# Side-chain chemistry of a minibinder against a putative pre-16S rRNA nuclease

The binder covers a largely helical surface of a putative pre-16S rRNA nuclease from a Nitrospinota bacterium, where nonpolar side chains lie among charged and polar ones. All structures and binding effects described here are computed, and none has been measured.

The target sequence, which may represent one domain, is: MPRIMAIDFGLKQIGVAVSDPLGITAQGVTVIKHKNNKTTLREISQLIVNLGVVQVVLGNPIRFGGGAGTLQETVENFGKKLSDATGVKVVMVDERLTTLQAEKMLVSADVSRGKRREVIDKIAAQLLLQGYLDSLPKRQPGPTD

The starting minibinder, of 91 residues, is: NERLRELRRRLLRFLRELLRGFRRMGRRYETEVQQLEALIQRVEAAGEDDDNEEDSLVVYVVAYIIATRLEQRLRRLRRRRRRRRRRRRRQ

Folding the sequences together gives this model.
């Protein structure tokens, strides 16, 4: 079963998740410390090859607008370079509200600010991918209808 | 950590209520049922290892967010079912 990867691109950390072999659930893979675009591109491209990924879902930070030099432009450029390097299709997906919900839950559990960032970075890609998988048209066995 | 244990209990109650809700909607929603069953198992297992609080938190946060998305979906499905019943009664 070809796999779909999701990337939550941040300036300091990048979350990576992949679909299970059945394409139903998202599984967290790793969090990469983002030191520079070249190293990050190489690491993700290697994961794509090793895991047999055919499509990447990339989080779109629409909240920041579209000015030159914005995080949105950086993420878009990364997606283009990734597609060029690997041949995979890259799809941009909006995931604006999940981080707030996760932050509120972690605050209620008395988790330190540094640990909250680590947890959120781990789950953001997974939740982004799960939302994408849930949005896909389903070719379910059509038994009763 | 007592706050974490309470969070786990509340989360399990929420997941189990959603599971019952989707089961009542019929076999058409077996994917959602399987997803909820898997989430419940993960949350139950996560509370057994005190040395991995971060891993437990990851499991709890993921399960909670997925559960809220499923709750919103269940609410929409129930509204559709109510509207179909109204149209049938008018005929």
């Amino acid at each position: 079963m070809p796999r779909i990867m999701a990337i939550d691109f941040g300036l300091k950390q990048i979350g990576v998740a992949v679909s299970d072999p059945l394409g139903i659930t998202a599984q967290g893979v790793t969090v990469i410390k983002h030191k520079n675009n070249k190293t990050t591109l190489r690491e993700i491209s290697q994961l794509i090859v090793n895991l047999g990924v055919v499509q990447v879902v990339l989080g779109n930070p629409i909240r920041f607008g579209g000015g030159a030099g914005t995080l949105q432009e950086t993420v878009e450029n990364f997606g283009k370079k990734l597609s060029d390097a690997t041949g995979v299709k890259v799809v941009m997906v909006d995931e604006r509200l999940t981080t707030l919900q996760a932050e509120k839950m972690l605050v209620s559990a008395d988790v330190s600010r540094g640990k909250r960032r680590e947890v959120i970075d781990k789950i953001a890609a997974q939740l982004l991918l799960q939302g994408y998988l849930d949005s896909l048209p389903k070719r379910q066995p059509g038994p009763t209808d | 950590n007592e706050r974490l244990r309470e969070l786990r209990r509340r989360l399990l109650r929420f997941l189990r209520e959603l599971l019952r809700g989707f089961r009542r909607m019929g076999r058409r929603y077996e994917t959602e049922v399987q997803q909820l069953e898997a989430l419940i198992q993960r949350v139950e297992a996560a509370g057994e290892d005190d040395d991995n609080e971060e891993d437990s938190l990851v499991v709890y946060v993921v399960a909670y967010i997925i559960a809220t998305r499923l709750e919103q979906r269940l609410r929409r499905l129930r509204r559709r079912r109510r509207r179909r019943r109204r149209r049938r009664r008018r005929q």

Initially, the binder's third helix supplies most of the interface. Its Leu57, Val58, Val61, Val62 and Ile65 cover a hydrophobic patch that includes target Met105, Leu106, Ile123 and Leu127, while its Glu54 pairs with target Lys115 and Lys122. Mutations always refer to the binder, and each candidate is built on and compared with the baseline, the best design so far.

## 1. Candidate L57Y

Predicted affinity after L57Y stands below that of the baseline. Leu57, in helix 3, rests against target Leu106 and Val111, whereas the tyrosine variant cannot be placed reliably. A large, polar-tipped ring may fit this aliphatic site poorly. Leucine stays.

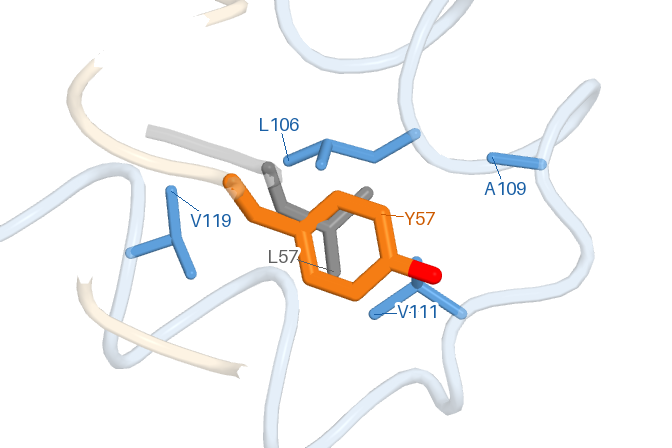
L57Y near target Leu106, Ala109, Val111 and Val119, with the old side chain gray, the new one orange and target residues blue. Here and below, any dashes link polar atoms that lie close in one sampled model; a bond that most other predictions lack is treated as absent in the text.

## 2. Candidate R3K, L39K, A63Y

The binder carrying R3K, L39K and A63Y shows a large gain in predicted affinity. In helix 1, Lys3 forms a salt bridge with target Asp110, which arginine only grazed. In helix 2, Lys39 meets target Gln130 and pairs with Asp134, where leucine made no lasting contact. Tyr63, in helix 3, brushes target Thr25 and Gln130, beyond alanine's reach.

The binder shifts, and its Gln35 gains a hydrogen bond to the backbone of target Asp134. Charge pairing plausibly contributes, but no mutation can be credited alone. All three enter the baseline.

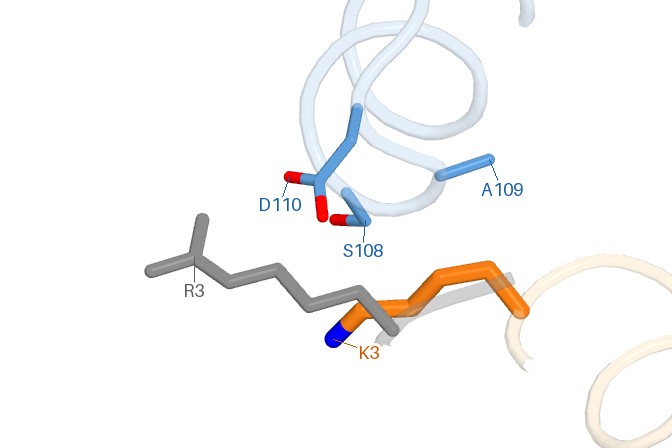
R3K beside target Ser108, Ala109 and Asp110.

## 3. Candidate K39L, V58I, Y63H

Together, K39L, V58I and Y63H are predicted to hurt binding. Leu39 cannot keep the salt bridge to target Asp134, His63 loses touch with the target, and Ile58 exchanges target Gln126 for Val119. The binder moves, and its Gln35 leaves Asp134 for target Ile24. The lost polar anchoring may explain the result, and the baseline holds.

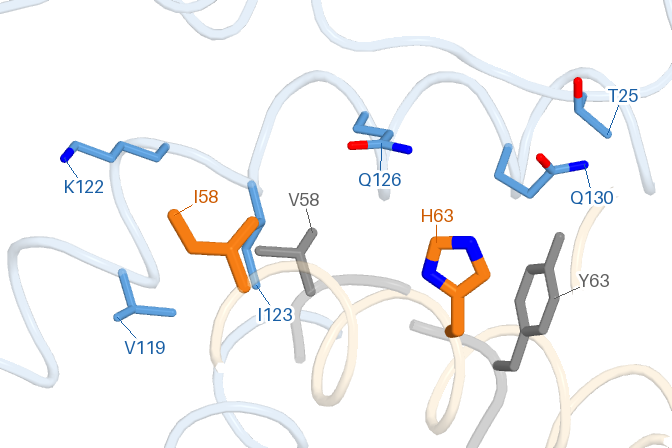
V58I and Y63H among target Thr25, Val119, Lys122, Ile123, Gln126 and Gln130.

## 4. Candidate V58I

Taken alone, V58I seems neutral for predicted binding. This helix 3 position still lies against target Lys122 and Ile123, and again trades Gln126 for Val119. The extra carbon appears to be tolerated, which points to K39L, Y63H or both as the cause of the preceding loss. Valine is retained.

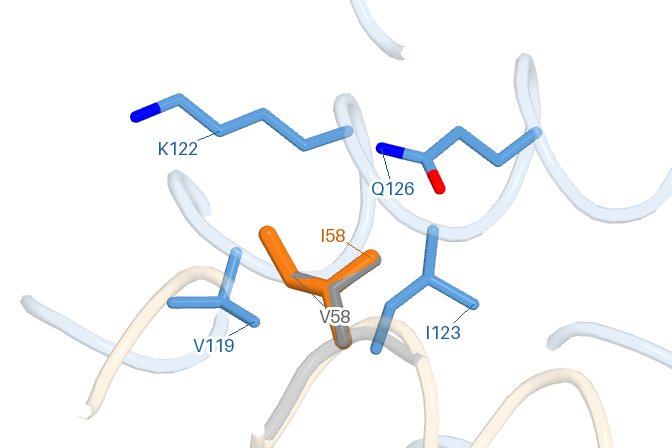
V58I beside target Val119, Lys122, Ile123 and Gln126.

## 5. Candidate K3R, V61F, L77M

With K3R, V61F and L77M, modelled affinity is severely compromised. Val61 sits centrally, against target Ala102, Met105 and Ile123; phenylalanine keeps Met105 and reaches Leu106 but loses the other two. Arg3 gives up the salt bridge to target Asp110, and position 77 remains off the interface. The ring may be too bulky here, though its effect is not isolated. None is adopted.

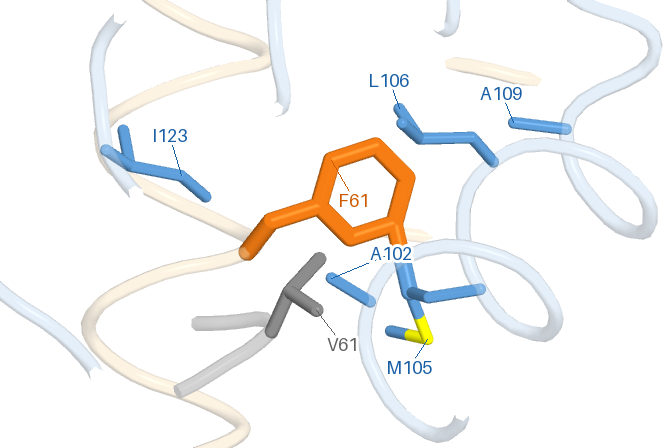
V61F among target Ala102, Met105, Leu106, Ala109 and Ile123.

## 6. Candidate Q35R

It would seem that Q35R leaves predicted affinity higher. Gln35, in helix 2, hydrogen-bonds to the backbone of target Asp134, and arginine extends this bonding to the backbone of Leu133 and Leu136. Where a target helix ends, carbonyl oxygens are typically exposed, and a long side chain with several hydrogen-bond donors probably suits them. Arg35 joins the baseline.

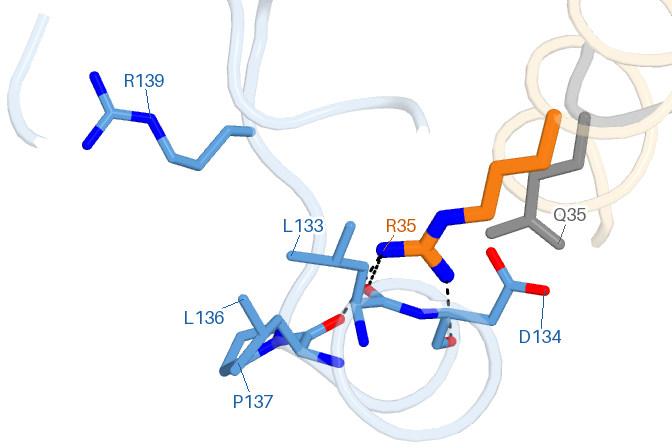
Q35R near target Leu133, Asp134, Leu136, Pro137 and Arg139.

## 7. Candidate E30R, R42K, V58I

Computed affinity after E30R, R42K and V58I falls below that of the baseline. Position 30 has no persistent target contact in either form. Lys42, in helix 2, preserves arginine's contact with target Thr25 and its hydrogen bond to the Ala26 backbone, while Ile58 adds target Val119. These contacts do not explain the loss, and the baseline is unchanged.

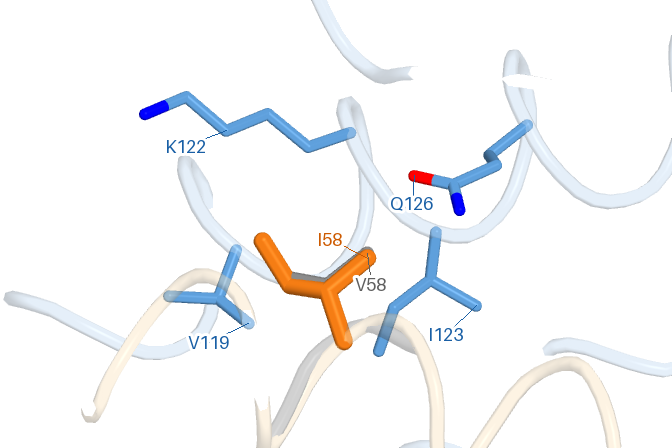
V58I with target Val119, Lys122, Ile123 and Gln126.

## 8. Candidate Y63S

The binder carrying Y63S shows a large loss of predicted affinity. Tyr63 lies against target Gln130, while the much shorter serine makes no stable contact. The binder repositions: its Thr31 leaves target Lys138, and its Arg35 gains a salt bridge to Asp134 but loses the backbone bonds to Leu133 and Asp134. Tyrosine may therefore help hold helix 2 in position, and it is kept.

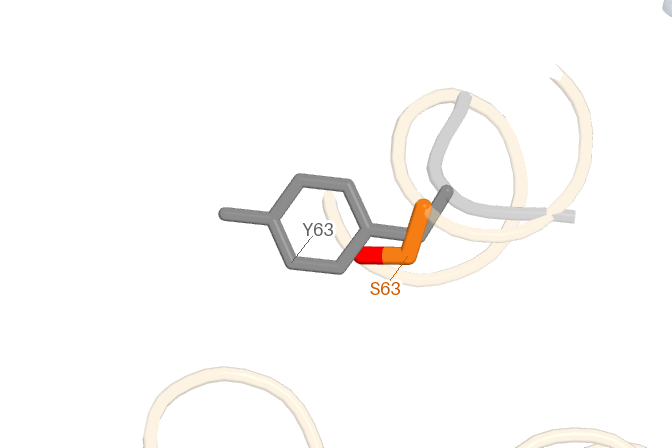
Y63S, with the baseline superposed on the candidate's pose and no target residue near enough to draw.

## 9. Candidate K3R, L7V, R69Y

The combination of K3R, L7V and R69Y is predicted to hurt binding greatly. In helix 1, Arg3 adds a hydrogen bond to the backbone of target Ser108, but Val7 only skims target Met105, which leucine contacts fully. Tyr69, in helix 3, meets target Leu97 in place of arginine's glancing contacts. Thinner coverage of Met105 is one possible cause. The candidate is set aside.

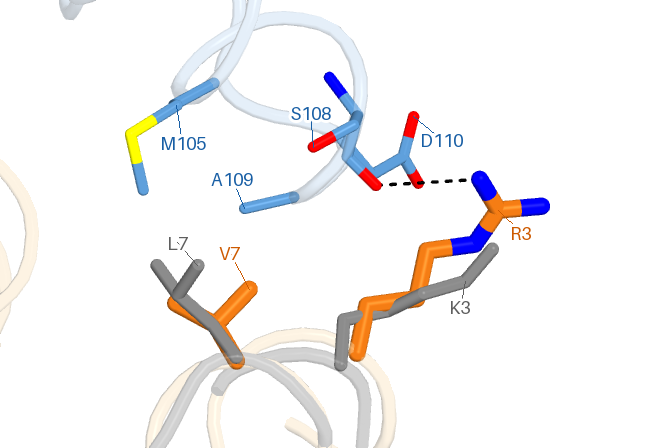
K3R and L7V near target Met105, Ser108, Ala109 and Asp110.

## 10. Candidate R35L, E54A, Y64M

R35L, E54A and Y64M together seem to weaken predicted binding. Leu35 still touches target Asp134, but its side chain cannot donate hydrogen bonds. Ala54 forfeits the salt bridges to target Lys115 and Lys122, while Met64 keeps tyrosine's contact with target Met105. Either polar loss could be responsible, and the baseline stands.

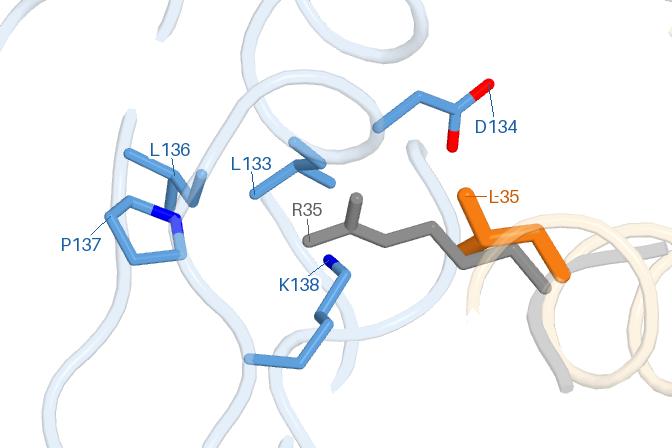
R35L beside target Leu133, Asp134, Leu136, Pro137 and Lys138.

## 11. Candidate E30F, L57M, Y63I

With E30F, L57M and Y63I, expected affinity is badly compromised. The mutations replace Leu57, against target Leu106, and Tyr63, against target Gln130, along with the noncontacting Glu30. No dependable binding arrangement emerges, so the new contacts are unknown, although positions 57 and 63 have each been sensitive to change alone. Nothing is carried forward.

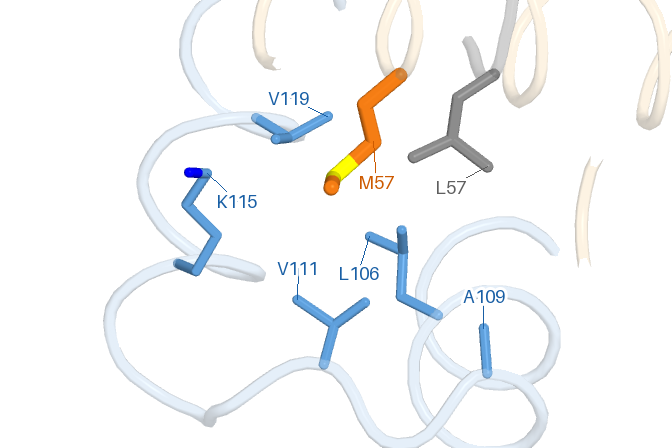
L57M near target Leu106, Ala109, Val111, Lys115 and Val119.

## 12. Candidate Q34E, R35L, R69H

It appears that Q34E, R35L and R69H leave predicted affinity far lower. Position 34 stays clear of the target. Leu35 loses arginine's backbone bonds and settles on target Ile24 as the binder shifts. His69 hydrogen-bonds to target Asp134, but binder Lys39 loses its salt bridge there, so the new bond seems a poor exchange for the helix 2 anchors. The baseline remains.

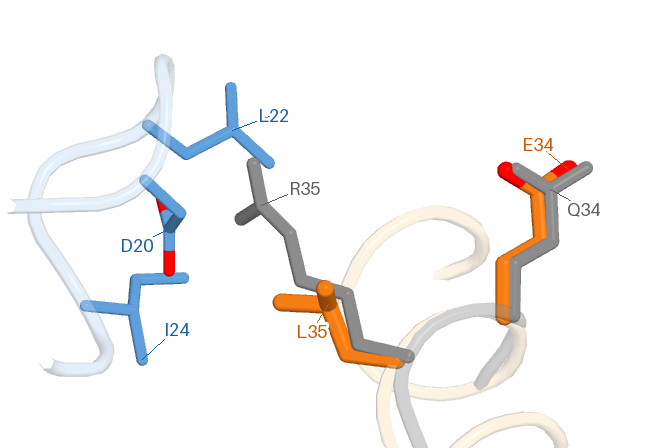
R35L and Q34E near target Asp20, Leu22 and Ile24, with the baseline superposed on the candidate's pose.

## 13. Candidate K3R, T31V, R35L

Predicted affinity after K3R, T31V and R35L stands far below that of the baseline. Arg3 again bonds to the backbone of target Ser108. In helix 2, Val31 meets target Leu22 instead of Lys138, and Leu35 merely grazes target Asp20. The loss of the Arg35 hydrogen bonds is again a plausible contributor. These mutations are dropped.

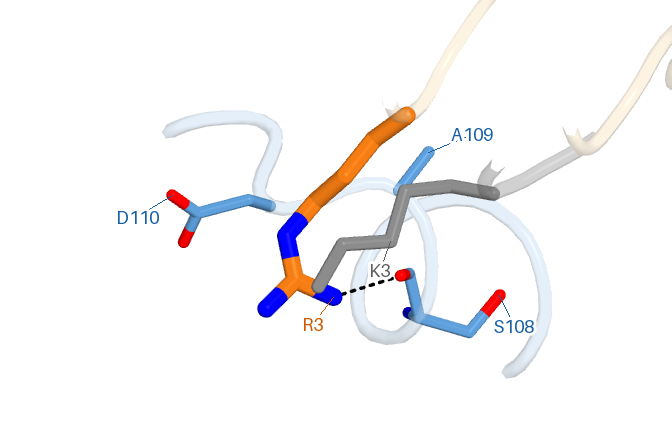
K3R with target Ser108, Ala109 and Asp110.

## 14. Candidate K3R, T31E, Y63T

The binder carrying K3R, T31E and Y63T shows a steep loss of computed affinity. Arg3 forms a salt bridge with target Asp110, but Glu31 leaves target Lys138 for a faint contact with Arg139. Thr63 no longer reaches target Gln130, and binder Lys39 also loses that contact. The result resembles Y63S, although the effects cannot be separated. The baseline is kept.

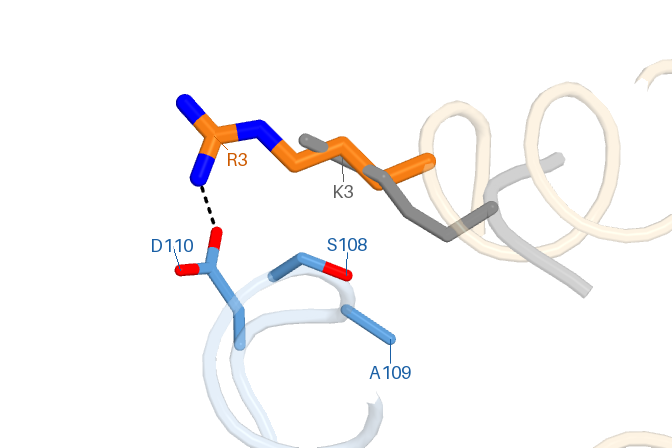
K3R alongside target Ser108, Ala109 and Asp110.

## 15. Candidate T31S, Q34A, Y64D

T31S, Q34A and Y64D are predicted to harm binding severely. In the baseline, Thr31 meets target Lys138, Gln34 has no regular partner, and Tyr64 covers target Met105. The variant's placement is too uncertain to assign contacts. A short, charged aspartate would probably suit the methionine surface poorly, but it is not tested alone. None is retained.

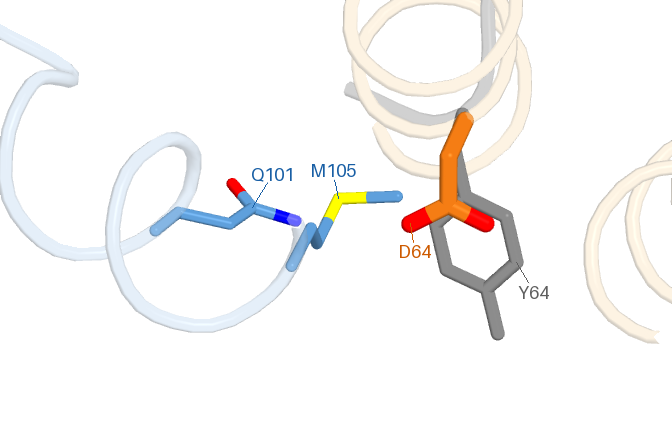
Y64D near target Gln101 and Met105, with the candidate superposed on the baseline's pose.

## 16. Candidate K39R, L57I, Y63F

K39R, L57I and Y63F seem to reduce predicted binding sharply. Arg39 keeps the salt bridge to target Asp134 but loses Gln130. Ile57 only brushes target Leu106 and Val111, and Phe63 makes little contact with Gln130. Each mutation preserves chemical class yet loosens a contact, suggesting that precise shape matters. The baseline is unchanged.

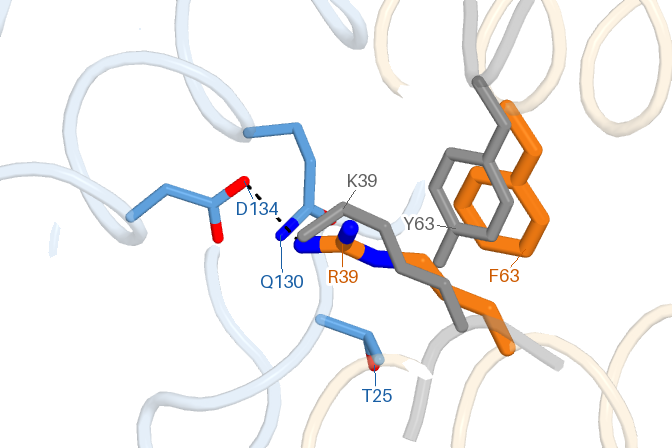
K39R and Y63F near target Thr25, Gln130 and Asp134.

## What the target asks of a binder

The best design is candidate 6, which carries R3K, Q35R, L39K and A63Y and has a confidently modelled interface and far higher predicted affinity than the start.

Its sequence is: NEKLRELRRRLLRFLRELLRGFRRMGRRYETEVQRLEAKIQRVEAAGEDDDNEEDSLVVYVVYYIIATRLEQRLRRLRRRRRRRRRRRRRQ

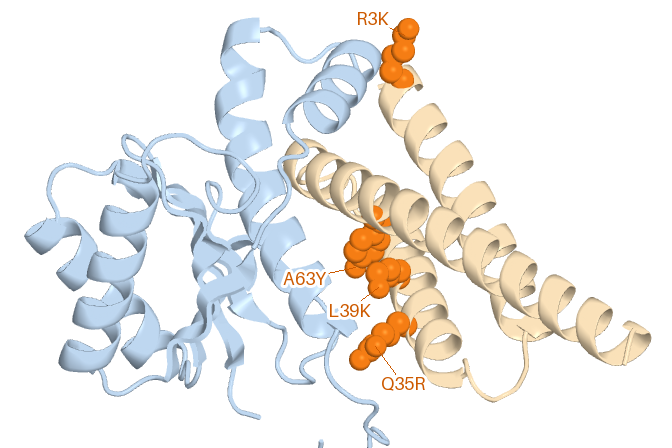
The final complex, with the target pale blue, the binder pale orange and side chains that differ from the start as orange spheres.

The predictions favor a nonpolar core on helix 3. Binder Leu57 meets target Leu106, while Val58 (or isoleucine), Val61, Val62, Ile65 and Ile66 cover the surface from Ala102 to Ile123 and Leu127. Binder Leu7 and Tyr64 flank target Met105.

Around this core, they favor arginine at binder position 35 for the backbone of target Leu133, Asp134 and Leu136, lysine at 39 for Asp134, and tyrosine at 63 against Gln130. Single mutations support the choices at 35, 57 and 63. The evidence is less direct for Lys39, for Lys3 beside target Asp110, and for Glu54 between target Lys115 and Lys122.

The predictions argue against tyrosine at 57 and serine at 63. More tentatively, since these mutations come only in combination, they disfavor a bulky ring at 61, a shorter side chain at 7, an acid at 64, and nonpolar replacements at 35, 39 or 54.